Nanobody variants against a Flavobacterium CheY-like domain

The target was the chemotaxis protein CheY, or a CheY-like receiver domain, from Flavobacterium. The site was a mostly helical surface with a neighbouring loop.

Target sequence: MPQKKIYIIDDDPIYKLVTKKLIEKTNLFSHTKEFSNGSEAFEYFESTKDIPEVILLDLEMPEMDGWEFLTEFCSLEKRLHKESTIYIASSSIAIEDKEKAKKYKCVKAFLSKPINLEKLESIAGED

Starting nanobody (VHH): DVQLVESGGGLVQAGGSLRLSCAASGFTFPDFLTYWGRQAPGKGREWVSGIHDDGSLSAYASSVKGRFTISRDNAKNTLYLQMNNLKPEDTALYYCARIEIDFSTTRLYDYWGQGTQVTVSS

In silico complex, binder last:
């Protein structure tokens, strides 16, 4: 099977730099991109139709937060007849957020930060 | 011994420019993610800009995005920060740092230099 594309949507620039290095170290993904907020990411997806197989999404972002992005992105994904697997990455493990995330069909799982090699290997192995 | 030595700081008027350099020695500089941070008087350390080991990706704090440019020259073991359109609130001690990632535990270990002072007058 071809290697998956994995994109990161997060406003924490250090976390993104570290996470992209971890992704690179695995050699399990074909391509990665990062975005600083949901608006930036959504505009890119809408204009280019470049939809990755995996999105690591932070819930807390200024402007268009992660929940707003999910609403818009799940709708876009349906219109484009594409499938993407969103993993929510959060430093908070609130039960409330986990239950809210279940309402979004494009969300696969809720992962605690930091994302490590083991989590990346698990993500790469999922269908 | 690991050394990071910053230079290029000084006094500059608002709207001016400075270019900071960070000379690295004692480690394999091309293998490490690096960043610039700063510390204003009476405040904690603030991350400014970071760059991947191969220079393929850089990131900026929102307060400096569009004004500052990070770069690196792995052949010279040097990290740079081009600072344009400087503001009085950019006044701080600027330091470079390397990030060591323990991939088995995901812990981050920073090593940073002593810093170079940037003072922006109004």
């Amino acid at each position: 099977m071809p290697q998956k594309k994995i994109y990161i949507i997060d406003d924490d620039p250090i976390y993104k730099l570290v996470t992209k290095k971890l992704i690179e170290k695995t050699n399990l993904f074909s391509h990665t991109k990062e975005f600083s907020n949901g608006s930036e990411a959504f505009e890119y997806f809408e204009s280019t139709k470049d939809i990755p197989e995996v999105i690591l999404l932070d819930l807390e972002m200024p402007e268009m937060d992660g929940w707003e992005f999910l609403t818009e992105f799940c709708s876009l994904e349906k219109r484009l007849h594409k499938e993407s697997t969103i993993y929510i990455a959060s430093s908070s493990i609130a039960i409330e957020d986990k239950e809210k995330a279940k309402k979004y069909k494009c969300v696969k799982a809720f992962l605690s930060k930091p994302i490590n090699l083991e989590k990346l290997e698990s993500i790469a192995g999922e269908d | 011994d690991v050394q990071l030595v910053e230079s290029g700081g000084g006094l500059v008027q608002a709207g001016g420019s400075l270019r900071l350099s960070c000379a690295a020695s004692g480690f394999t500089f091309p293998d490490f993610l690096t960043y610039w941070g700063r510390q204003a008087p009476g405040k904690g350390r603030e991350w400014v800009s970071g760059i991947h080991d191969d220079g393929s990706l850089s990131a900026y704090a929102s307060s400096v995005k569009g004004r500052f440019t990070i770069s690196r020259d792995n052949a010279k073991n040097t990290l740079y920060l081009q600072m344009n359109n400087l503001k009085p609130e950019d006044t701080a001690l600027y330091y470079c740092a390397r990030i060591e990632i323990d991939f088995s535990t995901t812990r981050l270990y920073d090593y940073w230099g002593q810093g170079t002072q940037v003072t922006v007058s109004s």

Numbering is sequential along each chain and follows no antibody scheme. The helical part of the site mixed nonpolar Pro13, Ile14, Leu17, Val18, Leu22 and Leu117 with charged Lys20, Lys21, Glu24 and Lys25. Glu34 lay on a strand, and Pro114, Ile115 and Asn116 in the loop. All structures and binding changes here came from a prediction model, and none was measured. Each mutant was made from, and compared with, the best design so far, called the template.

L108R, in CDR3, was predicted to be harmless but no help. The model could not place the nanobody reliably with either leucine or arginine there, so no contacts could be compared. The starting design remained the template.

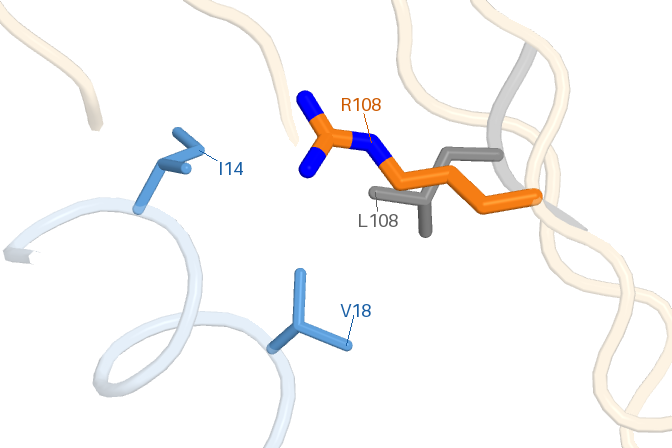
L108R near target Ile14 and Val18, with the old side chain in gray, the new one in orange and target residues in blue. Each close-up shows one of several predicted models, with close polar atoms joined by dashes; the text counts only contacts that most of the models share.

L57F, in CDR2, was predicted to be very helpful, and this mutant became the template. The nanobody now took up a defined position, with Phe57 against target Leu17, Lys20 and Glu34. A flat aromatic ring may cover a leucine and the carbon stems of charged side chains better than a smaller, branched group can.

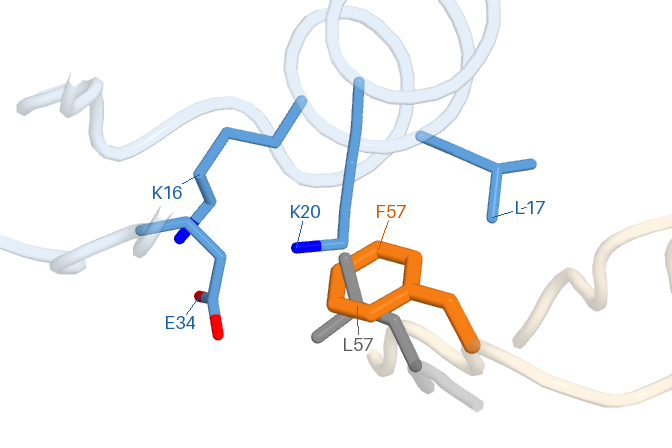
L57F beside target Lys16, Leu17, Lys20 and Glu34.

The prediction for F57E was harmful. Glu57 stayed against target Lys20 and formed a salt bridge with it, but gave up Leu17 and Glu34. Elsewhere, binder Asp54 came close to the like charge of target Glu24, and binder Ala59 left target Pro13. The new ion pair apparently did not repay the loss of the ring.

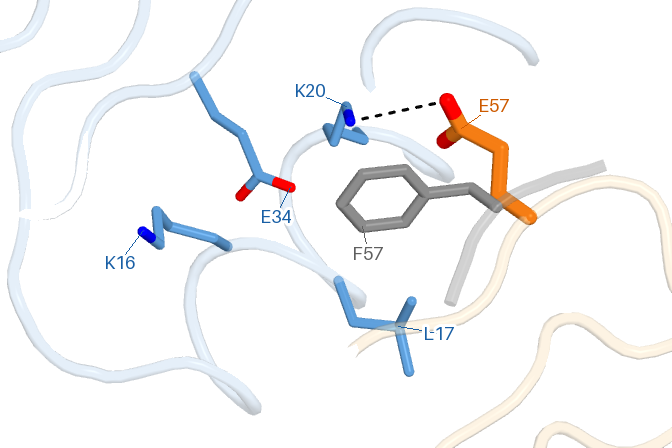
F57E with target Lys16, Leu17, Lys20 and Glu34.

I51W, F57V and F103W together were predicted to be very harmful. In the template, Ile51 grazed target Leu17, Phe57 covered its patch around target Lys20, and Phe103 in CDR3 lay against target Leu22, Lys25 and Leu117. The mutant had no dependable placement, and this result alone could not divide the blame among the three mutations.

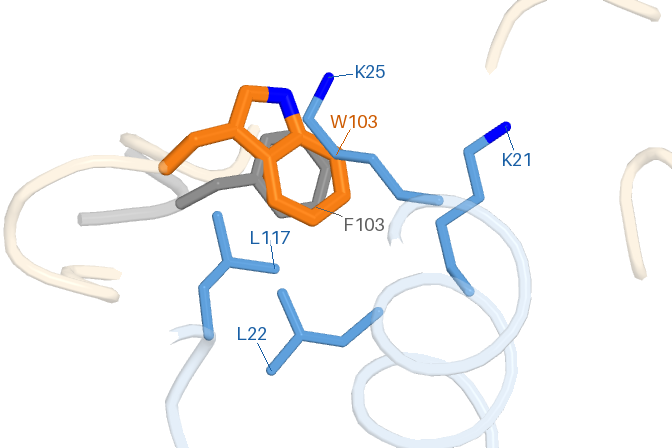
F103W, one of the three mutations, with target Lys21, Leu22, Lys25 and Leu117.

S104T, in CDR3, came out as harmless in the prediction and was not kept. Serine and threonine both only brushed target Asn116, so the added methyl group seemed to find nothing to do.

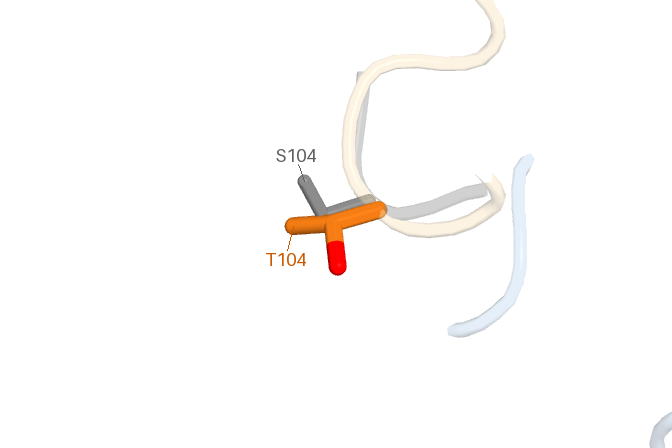
S104T, with no target residue near enough to be drawn.

I51L, in CDR2, was predicted to be harmful. Both isomers made only glancing contact with target Leu17, so the contacts did not explain the result. Moving the side chain's branch point might have disturbed the way CDR2 was supported within the nanobody.

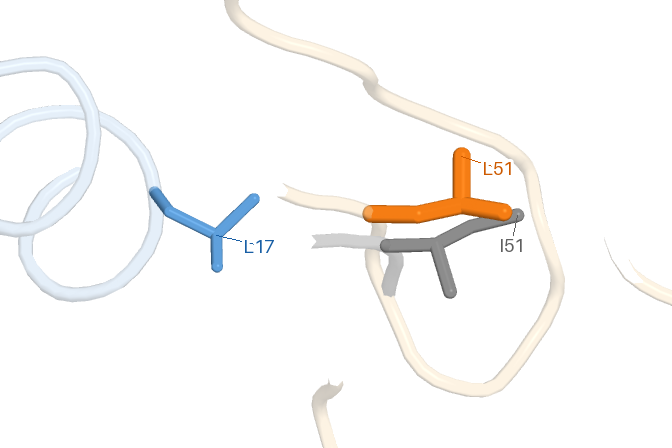
I51L next to target Leu17.

T106G, in CDR3, was predicted to be helpful and was carried forward. Thr106 had rested on target Pro114 and Asn116, whereas glycine only skimmed those residues and Ile115. Its neighbours gained, however: binder Phe103 formed a backbone-to-backbone hydrogen bond with target Leu117, the backbone of binder Ser104 bonded to target Asn116, and binder Ile101 reached target Lys21. Glycine's small size and flexibility probably let CDR3 settle closer to the target loop.

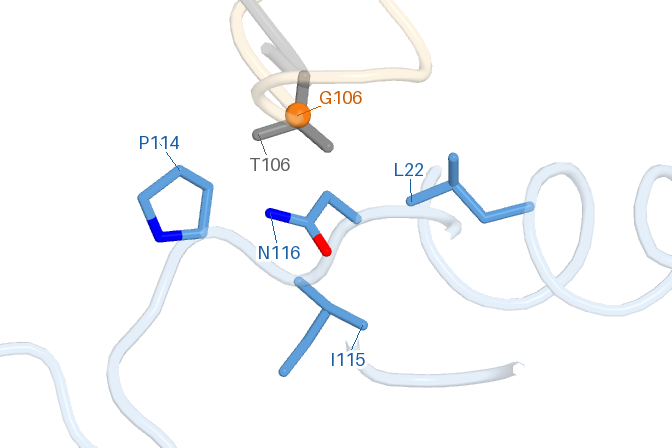
T106G with target Leu22, Pro114, Ile115 and Asn116.

On this new template, F57I was predicted to be harmful. Ile57 held on to target Lys20 but lost Leu17 and Glu34, as glutamate had. Being nonpolar was evidently not enough, and the breadth of the ring was the likelier requirement.

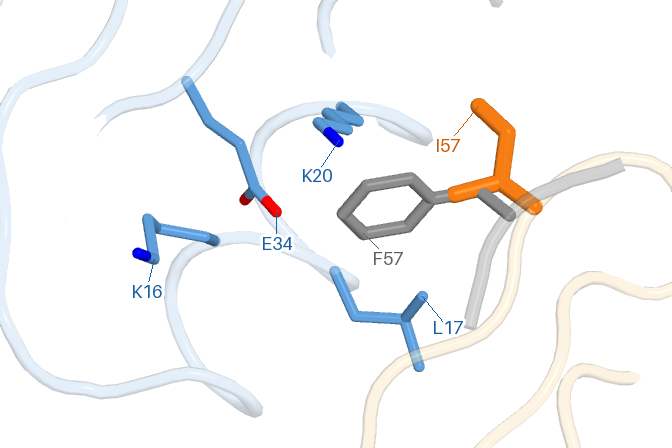
F57I beside target Lys16, Leu17, Lys20 and Glu34.

The model rated E100D, in CDR3, as harmless, and the template stayed as it was. Neither acid had a lasting contact with the target. Neighbouring Ile101 lost its contact with target Lys21, at no evident cost.

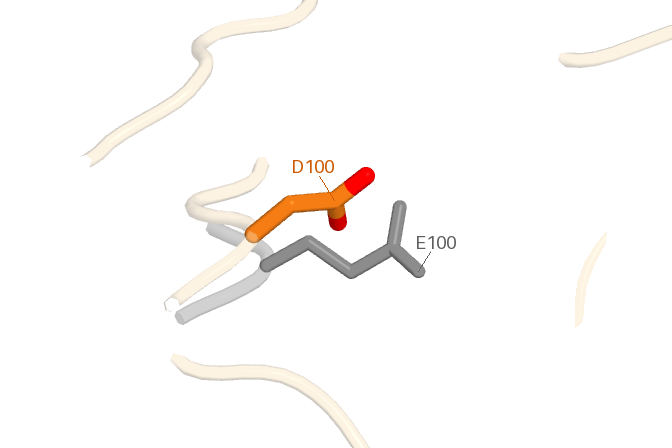
E100D, with no target residue within drawing range.

I99F, in CDR3, was predicted to be harmless, with no gain to keep. Phe99 pressed on target Leu17, which isoleucine had hardly reached, but binder Leu33 lost its hold on that same residue. One nonpolar contact seemed simply to replace another.

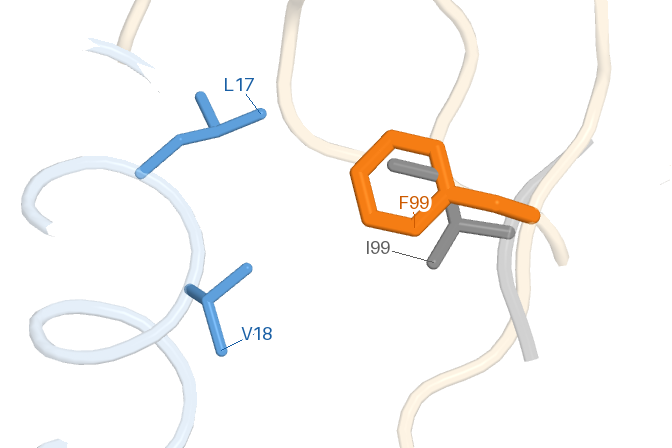
I99F near target Leu17 and Val18.

For I101L the predicted effect was neutral, and isoleucine stayed. Ile101 lay against target Val18 and Lys21, while Leu101 lay against Val18 and Leu22. Either aliphatic side chain appeared to serve on this part of the helix.

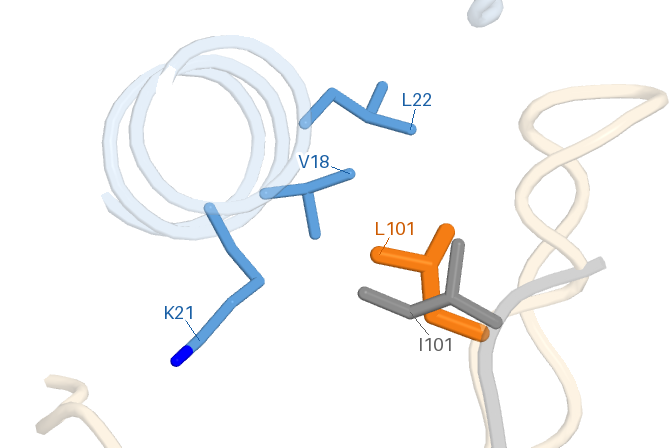
I101L with target Val18, Lys21 and Leu22.

G106I was predicted to be harmful. Ile106 itself made fuller contact than glycine, meeting target Leu22, Pro114 and Asn116. But binder Phe103 lost both its backbone hydrogen bond and its packing with target Leu117, and binder Ile101 left target Lys21. Like threonine before it, the side chain seemed to prop CDR3 away from more valuable contacts.

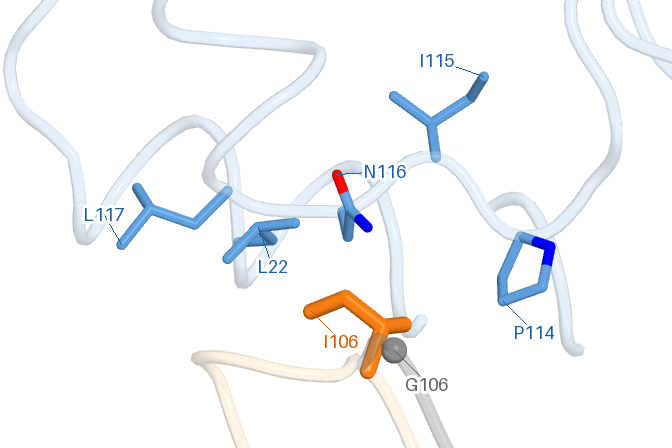
G106I among target Leu22, Pro114, Ile115, Asn116 and Leu117.

I51Y was very harmful in the prediction. Tyr51 touched target Leu17 as lightly as isoleucine had, but its surroundings changed. Binder His52 lost a hydrogen bond to the backbone of target Leu17, Phe57 left target Lys20, and Ala59 left target Pro13. New contacts from binder Leu33 and Tyr35 to target Val18 and Ile14, respectively, did not compensate. The bulky ring probably displaced CDR2, as tryptophan might have done in the earlier triple mutant.

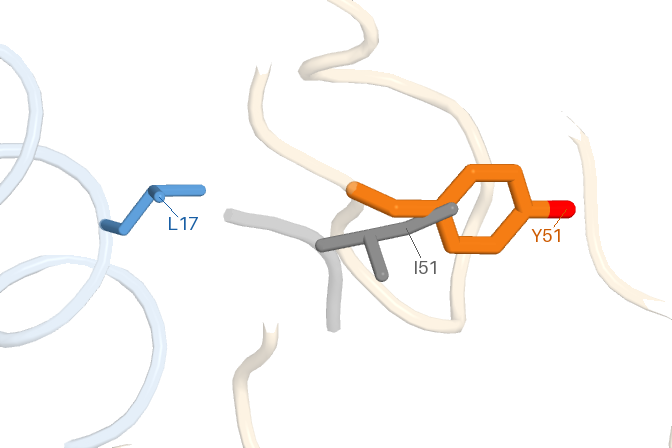
I51Y next to target Leu17.

F103R was predicted to be harmful. Arg103 kept the contact with target Leu22 and the backbone bond to Leu117, but no longer nestled against Leu117 or Lys25, and it put a positive charge near that lysine. Binder Ile101 also left target Lys21. Repulsion and reduced nonpolar cover were both plausible causes.

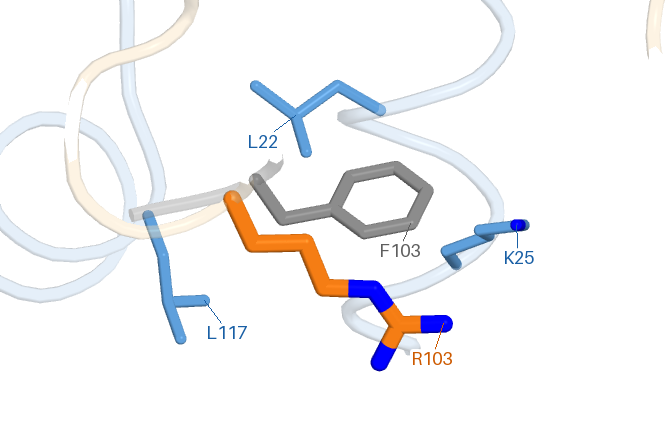
F103R with target Leu22, Lys25 and Leu117.

The model predicted D53K, in CDR2, to be very harmful. Asp53 had formed a salt bridge with target Lys21, and after the charge reversal the nanobody could no longer be placed with confidence. A lysine facing this lysine-rich helix presumably turned attraction into repulsion.

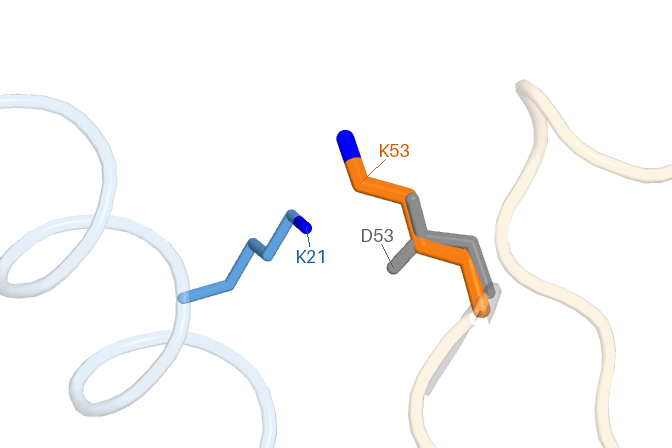
D53K laid onto the template's pose, with target Lys21.

S104D was predicted to be harmless and was not adopted. Aspartate made the same hydrogen bond to target Asn116 as serine. That bond came from the binder's backbone, which probably explained why the side chain mattered so little.

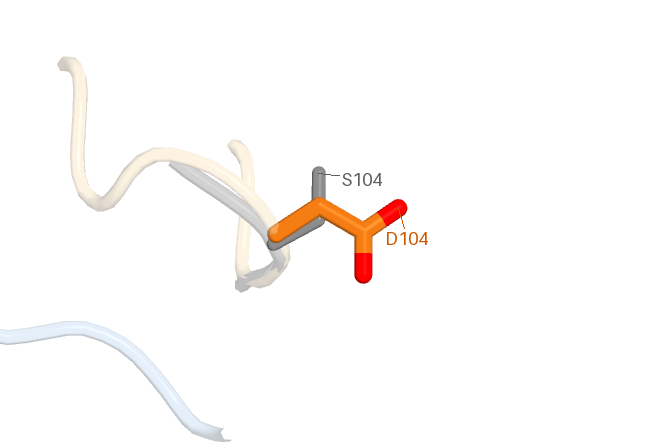
S104D, with no target residue close enough to show.

F103W on its own was harmless in the prediction, and phenylalanine was retained. Trp103 preserved the contacts with target Leu22, Lys25 and Leu117, including the backbone bond, and picked up target Lys21 as binder Ile101 lost it. The site thus had room for a larger ring. This pointed to I51W or F57V as the trouble in the earlier triple mutant, although that template had still carried Thr106.

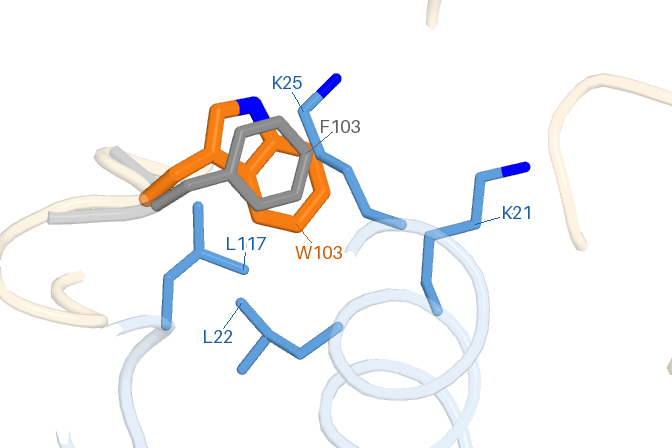
F103W with target Lys21, Leu22, Lys25 and Leu117.

F29E, E100D and S104T together were predicted to be helpful, and all three were kept. Positions 29, in CDR1, and 100 had no persistent target contact before or after, and Thr104 maintained the backbone bond to target Asn116. The changes lay elsewhere. Binder Asp31 gained a salt bridge with target Lys25, Tyr35 met target Ile14, and Leu33 exchanged target Lys21 for Val18, while binder Ala59 and Ile101 left target Pro13 and Val18, respectively. A shift in CDR1 or the extra negative charge may have helped. E100D and S104T had each been neutral alone, the latter on an earlier template, but F29E was never tested singly, so the credit belonged to the combination.

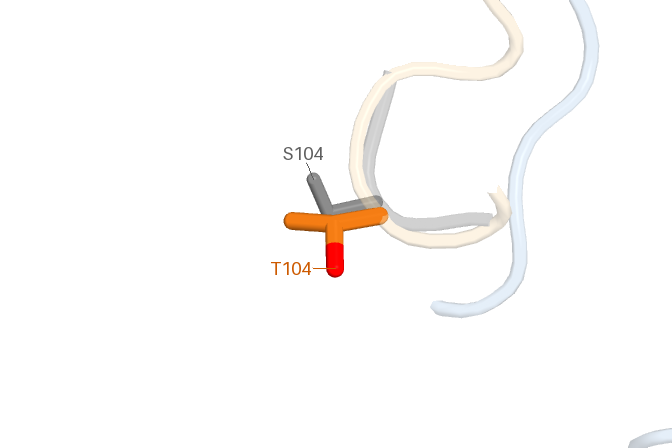
S104T, one of the three mutations, with no target residue near enough to appear.

This last mutant was the best of the series, differing from the start by F29E, L57F, E100D, S104T and T106G. Its predicted binding was far better than that of the starting design, and the model was moderately confident of its interface.

Final nanobody: DVQLVESGGGLVQAGGSLRLSCAASGFTEPDFLTYWGRQAPGKGREWVSGIHDDGSFSAYASSVKGRFTISRDNAKNTLYLQMNNLKPEDTALYYCARIDIDFTTGRLYDYWGQGTQVTVSS

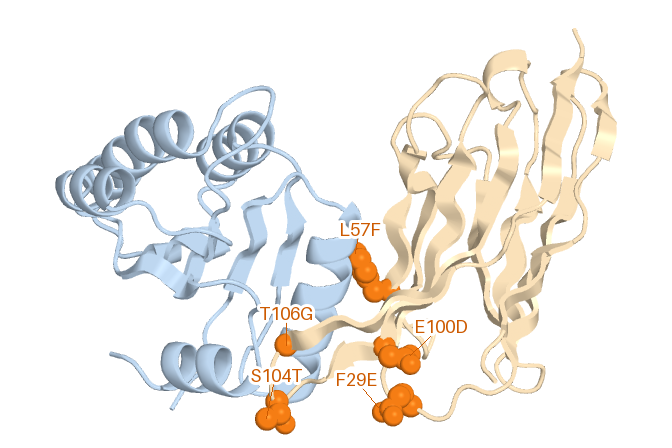
The whole final complex, with the target in pale blue, the binder in pale orange and the side chains that differ from the start as orange spheres.

Overall, the predictions favored a binder with two aromatic anchors. Position 57 did best as phenylalanine, spanning target Leu17, Lys20 and Glu34. Position 103 took phenylalanine or tryptophan against target Leu22, Lys25 and Leu117. Binder Leu33, Tyr35, Trp47 and Leu108 covered the nonpolar helix residues from target Pro13 to Val18, His52 bonded to the target's backbone, and position 101 accepted isoleucine or leucine. Acidic side chains suited the target's lysines, with binder Asp53 paired to Lys21 and binder Asp31 to Lys25.

The predictions also favored two binder residues that scarcely met the target: isoleucine at 51, and glycine at 106, which appeared to let the CDR3 backbone bond to target Asn116 and Leu117. Positions 99, 100 and 104 tolerated the changes tried. The things to avoid were positive charge at 53 or 103, an aliphatic or acidic replacement for the ring at 57, a reshaped or larger side chain at 51, and bulk at 106, even where it added contacts of its own.